# Editing a minibinder against a Gemmataceae protein

The target is a carboxypeptidase regulatory-like domain-containing protein from Gemmataceae, possibly just one domain of it.

Target sequence: MRRFDAGRWPVLLVVALVGCGGGKPTGTVAGTVSYNGGPVHSGSLNLISTSGAAALAKIGDGGAFKVDGELPAGDYTAYVTPPVPEPLPPGTKAAAPKKFEVPAKYQAPTTSGTTVTVQSGSNDLKVDFR

Starting binder: SDEPMSEREKRRFFRRGERLFRKYLPKYADDPYARQEYMNIPEDMLRAMGGRHPRRILRAFERMLRRNA

Predicted starting complex, target first:
């Protein structure tokens, strides 16, 4: 038997690599959200694509977020939404929204202007709104 | 269609989105905070797409809901 264990792999490796491209590419997405260099501590990160994908992930300590499951690879508009307001106490006028550190520009997909790219495999995104 | 949706078509679109939300995330059906957060996605996508492509948006929303189920 002349075959090397490593030598046997070149053909199998090539076949395996080709086989890995059989479905639409998707990736896991996690990372951090910041504004002006500081972490965004609350609210939700929204990602939407005109090609037909969307994701919503809560922002935790240090700006950390994780999207459940996998997203199709591609370009996404990123924007943040503030935390949902608490119910008003009886007899209280609507309070001003709690201070949310991210300006309104970055709170809607039509104004954010912020694009992130999801690649197949693992994505650790640093989403920085400036 | 390539035309922006009428107000009646928009109401139908959001009713369909609501049914999808209740189908996949029934544990949040009576949570107004979770409902608002999720239902903002089809609204925001519709706005970003100029009021067009409701079927594409609802499919994307359904896929997102399945991931979060």

All structures and binding outcomes here are computed predictions, not measurements.

## 1. E37Q and A48L

Q: What do E37Q and A48L do in the binder's second helix?

A: Predicted binding is improved, making this mutant the best design so far. Glu37 hydrogen-bonds to target Ser44 and rests against target Leu56; neutral Gln37 keeps the bond and trades the packing for a bond to target Thr81. Ala48 touches target Pro109, whereas the larger Leu48 reaches target Ile48 and Thr50, plausibly burying more nonpolar surface. Neither edit can be credited alone.

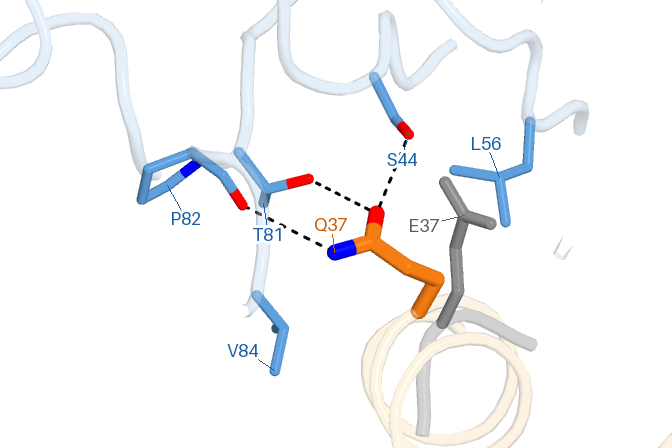
E37Q near target Ser44, Leu56 and Thr81, with the old side chain gray, the new one orange and target residues blue. These views use one predicted model apiece and draw its polar contacts as dashes; the text counts only contacts that most of the models share.

## 2. Q37Y and R67E

Q: How does Q37Y fare alongside R67E in the third helix?

A: The mutant ranks far worse, with no reliable placement on the target. Gln37 becomes a bulky ring, and Arg67, which hydrogen-bonds to the backbone of target Ala54 and lies against target Gly69, reverses its charge. Either edit could be responsible.

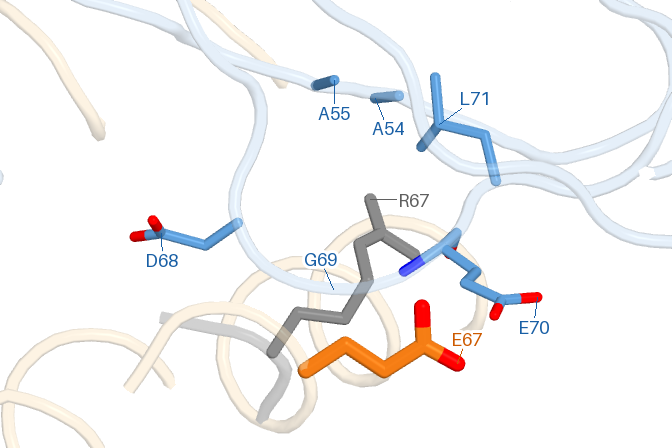
R67E, overlaid on the earlier pose, near target Ala54, Asp68 and Gly69.

## 3. D31S

Q: What about D31S, in a binder loop?

A: It underperforms in silico. Neither aspartate nor serine touches the target consistently, so local contacts don't explain this. Elsewhere, binder Lys27 and Tyr28 meet target Pro87, while Gln37 loses its bond to target Ser44.

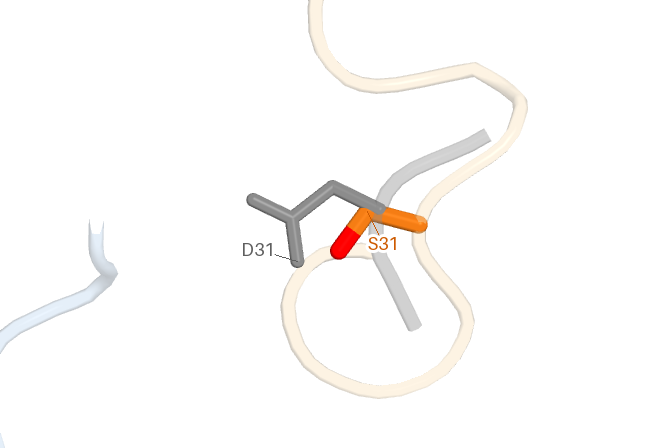
D31S, with the old binder overlaid on the new pose and no target residue close enough to draw.

## 4. I41K

Q: What happens with I41K in the second helix?

A: The mutant is predicted to bind much more weakly. Ile41 sits against target Asn46; lysine hydrogen-bonds to it and reaches target Ile48. Burying a charge beside that nonpolar residue may cost more than the bond repays. Binder Arg56 also loses its bond to the backbone of target Thr50.

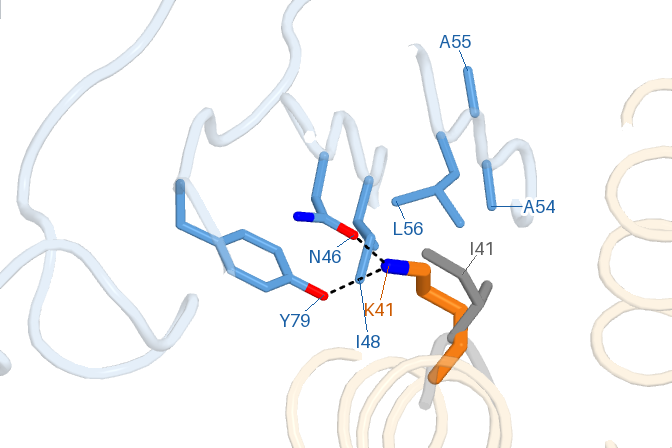
I41K near target Asn46 and Ile48.

## 5. R67K

Q: How does R67K, which keeps the positive charge, compare?

A: It ranks far worse, and the model cannot dock it with confidence. Charge alone seems insufficient: arginine's longer reach and flat, hydrogen-bonding guanidinium group may be what suit the backbone of target Ala54.

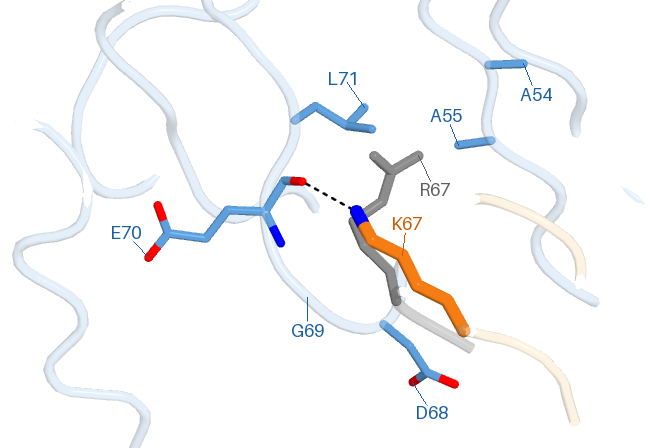
R67K near target Ala54, Asp68 and Gly69.

## 6. M45E

Q: What does M45E do to the second helix's fit?

A: Predicted binding is sharply reduced, and the pose becomes uncertain. Met45 lies against target Ile48, a hydrophobic pairing. Glutamate probably pays heavily for giving up water there without a charged partner.

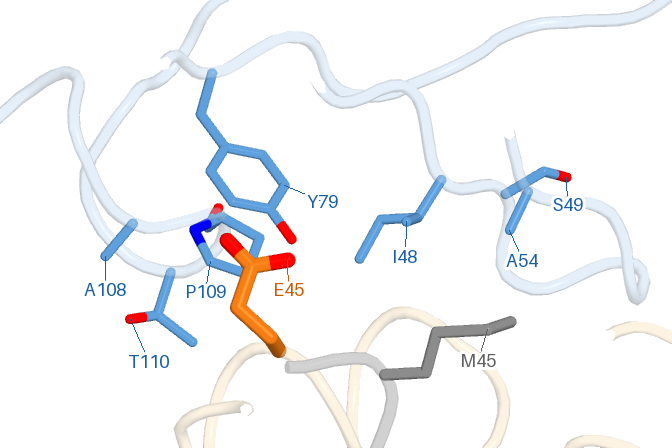
M45E, overlaid on the earlier pose, near target Ile48, Ala54 and Tyr79.

## 7. R67L

Q: And R67L, a nonpolar option?

A: This mutant underperforms by a wide margin in silico. Leucine cannot make arginine's bond to target Ala54 and only grazes target Asp68, Gly69 and Glu70. Binder Arg63 gains a bond to the backbone of target Glu70, apparently without compensating.

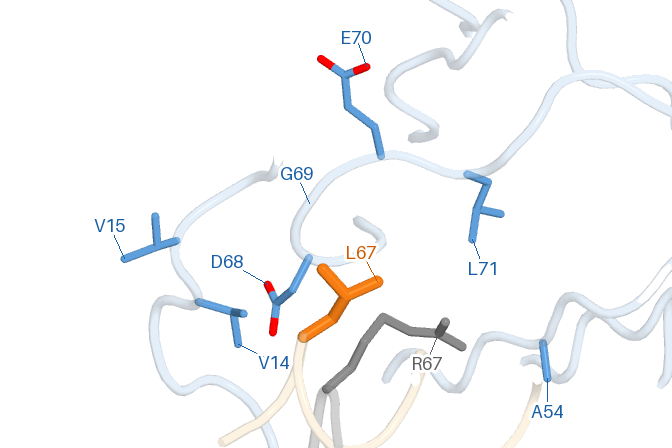
R67L near target Ala54, Asp68, Gly69 and Glu70.

## 8. M64F

Q: How does M64F play out in the third helix?

A: It ranks far worse, with no trustworthy pose. Met64 lies over target Ala54 and Ala55. A flexible chain can mold itself to these small strand residues in a way that a rigid ring may not.

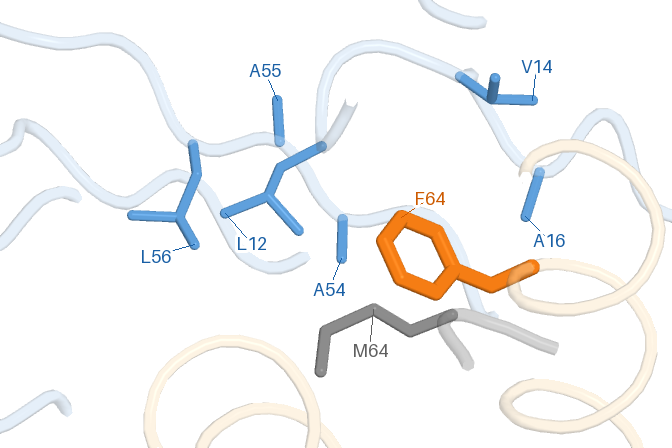
M64F near target Ala54, Ala55 and Leu56.

## 9. M64I

Q: What about M64I at the same position?

A: Predicted binding is greatly reduced. Isoleucine meets target Leu56 instead of the alanines, the binder shifts, and its Tyr38 loses contact with Leu56. Both replacements are hydrophobic, which suggests that methionine's slender, unbranched shape matters.

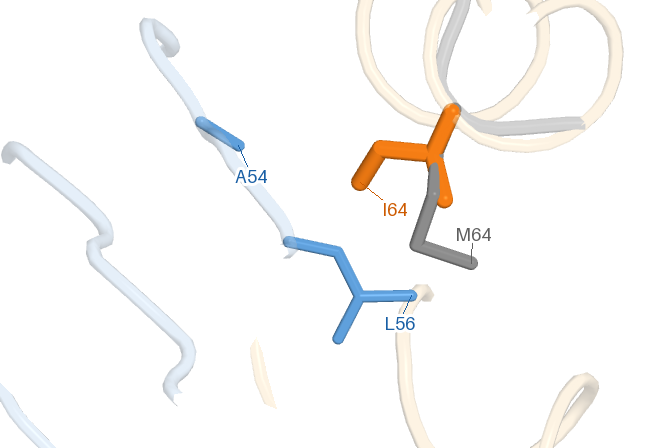
M64I, with the old binder overlaid on the new pose, near target Ala54 and Leu56.

## 10. R67P

Q: What is the effect of R67P, near the binder's C-terminus?

A: The mutant is predicted to bind far more weakly. Proline makes no lasting target contact, so the bond to target Ala54 disappears, and it may distort the helix too. Lysine, leucine and proline all point to a need for arginine itself.

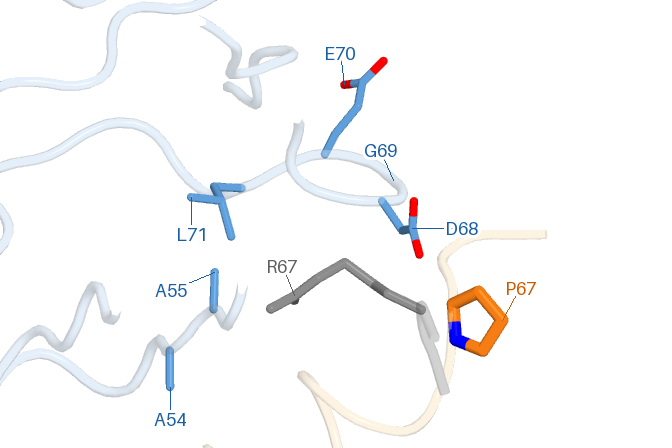
R67P near target Ala54, Asp68 and Gly69.

## 11. A60S

Q: What comes of adding a hydroxyl with A60S?

A: The mutant ranks far worse. Ala60, in the third helix, nestles against target Gly52 and Ala53. Serine keeps the Ala53 contact and hydrogen-bonds to the Gly52 backbone, but binder Gln37, Tyr38 and Ile41 all lose interactions. Even a hydroxyl may nudge this close fit out of place, and a new salt bridge from binder Lys27 to target Glu86 doesn't offset the losses.

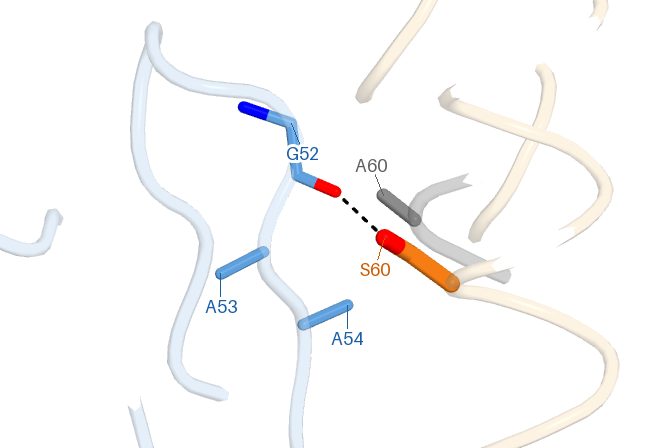
A60S near target Gly52, Ala53 and Ala54.

## 12. D31Y and R47Q

Q: How do D31Y in the loop and R47Q in the second helix fare together?

A: Predicted binding is reduced. Tyr31 reaches target Pro87, which aspartate does not, and Gln47 touches target Thr110 just as arginine does. These contacts don't account for the decline, and the edits' effects can't be separated.

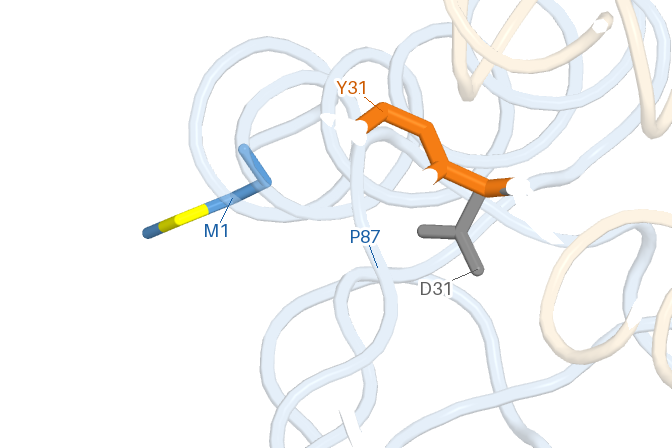
D31Y near target Met1 and Pro87.

## 13. Y33W and R67D

Q: What happens when Y33W is paired with R67D?

A: The pair ranks far worse and leaves the docking in doubt. Tyr33, in the second helix, leans on target Val84, while Arg67 supplies the bond to target Ala54. Losing arginine could be enough, given the single edits there, so this says little about tryptophan.

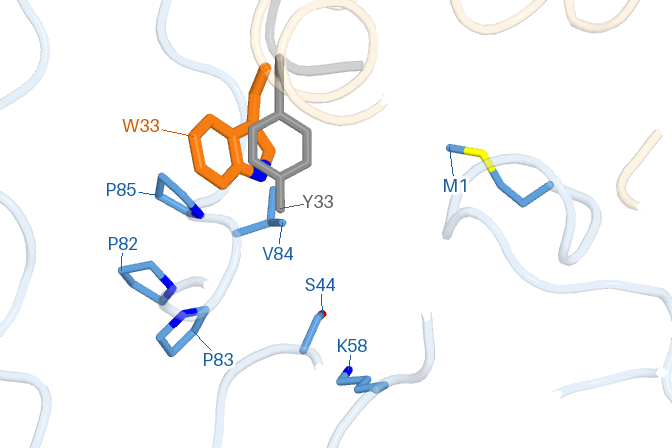
Y33W near target Pro83, Val84 and Pro85.

## 14. D31H

Q: How does the loop respond to D31H?

A: The mutant outperforms in silico and becomes the best design so far. Where aspartate has no stable partner, His31 settles against target Pro85 and Leu88. Binder Lys27 and Tyr28 also gain contacts with this proline-rich target loop, though Tyr33, Gln37 and Ile41 give some up. Histidine's compact ring may fit especially well, since serine also removes the charge but ranks worse.

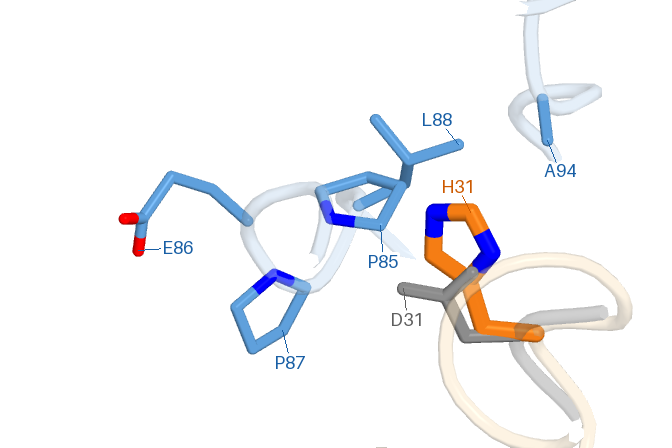
D31H, with the old binder overlaid on the new pose, near target Pro85, Pro87 and Leu88.

## 15. A34K

Q: What does A34K do in the second helix?

A: It is predicted to bind more tightly and is carried forward. Ala34 only brushes target Val84 and Pro85, and lysine just skims Val84, so any benefit seems indirect. His31 gains contact with target Pro87, Tyr33 returns to Val84 and Gln37 regains its bond to target Ser44, while binder Lys27 and Tyr28 lose contacts with the target loop.

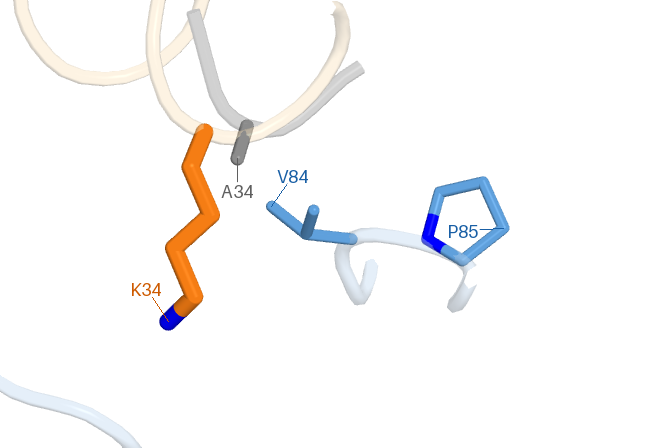
A34K near target Val84 and Pro85.

## 16. I41V

Q: What about shortening a side chain with I41V?

A: Predicted binding is essentially unchanged, and Ile41 stays. Valine only brushes target Asn46, which isoleucine rests against, and skims target Ala54. The site seems to tolerate a smaller nonpolar residue much better than lysine.

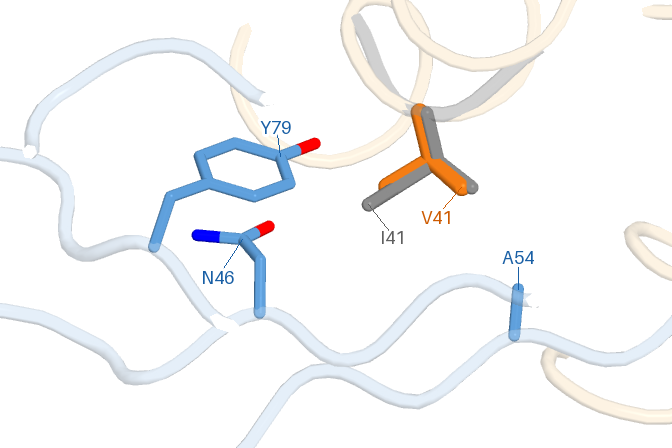
I41V near target Asn46, Ala54 and Tyr79.

## What this target wants

The best design overall carries D31H, A34K, E37Q and A48L. It ranks far better than the start, with a confidently predicted interface.

Final binder: SDEPMSEREKRRFFRRGERLFRKYLPKYADHPYKRQQYMNIPEDMLRLMGGRHPRRILRAFERMLRRNA

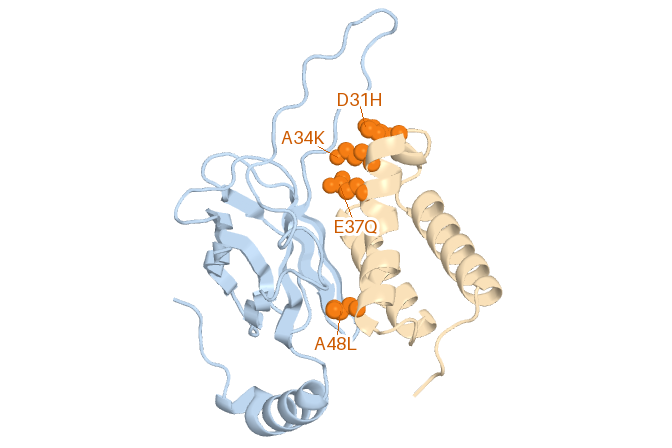
The final complex, with the target pale blue, the binder pale orange and the side chains that differ from the start as orange spheres.

On the binder's third helix, the predictions favor tiny Ala60 against target Gly52 and Ala53, flexible Met64 over target Ala54 and Ala55, and Arg67 bonding to the Ala54 backbone.

On the second helix, they favor isoleucine or valine at 41 beside target Asn46, and Met45 against target Ile48. Gln37, bonding to target Ser44, and Leu48, covering target Ile48, Thr50 and Pro109, are favored as a pair. By the target's proline-rich loop, they favor binder His31, with Tyr33 retained and Lys34 apparently helping indirectly.

Other contacts go untested by edits: binder Tyr38 with target Leu56, binder Asp44 with target Tyr79, and binder Met49 and Arg56 with target Thr50.

The predictions argue against lysine at binder position 41, glutamate at 45, serine at 31 or 60, rigid or branched side chains at 64, and replacing Arg67. A new hydrogen bond is no guarantee of tighter predicted binding when the surrounding fit suffers.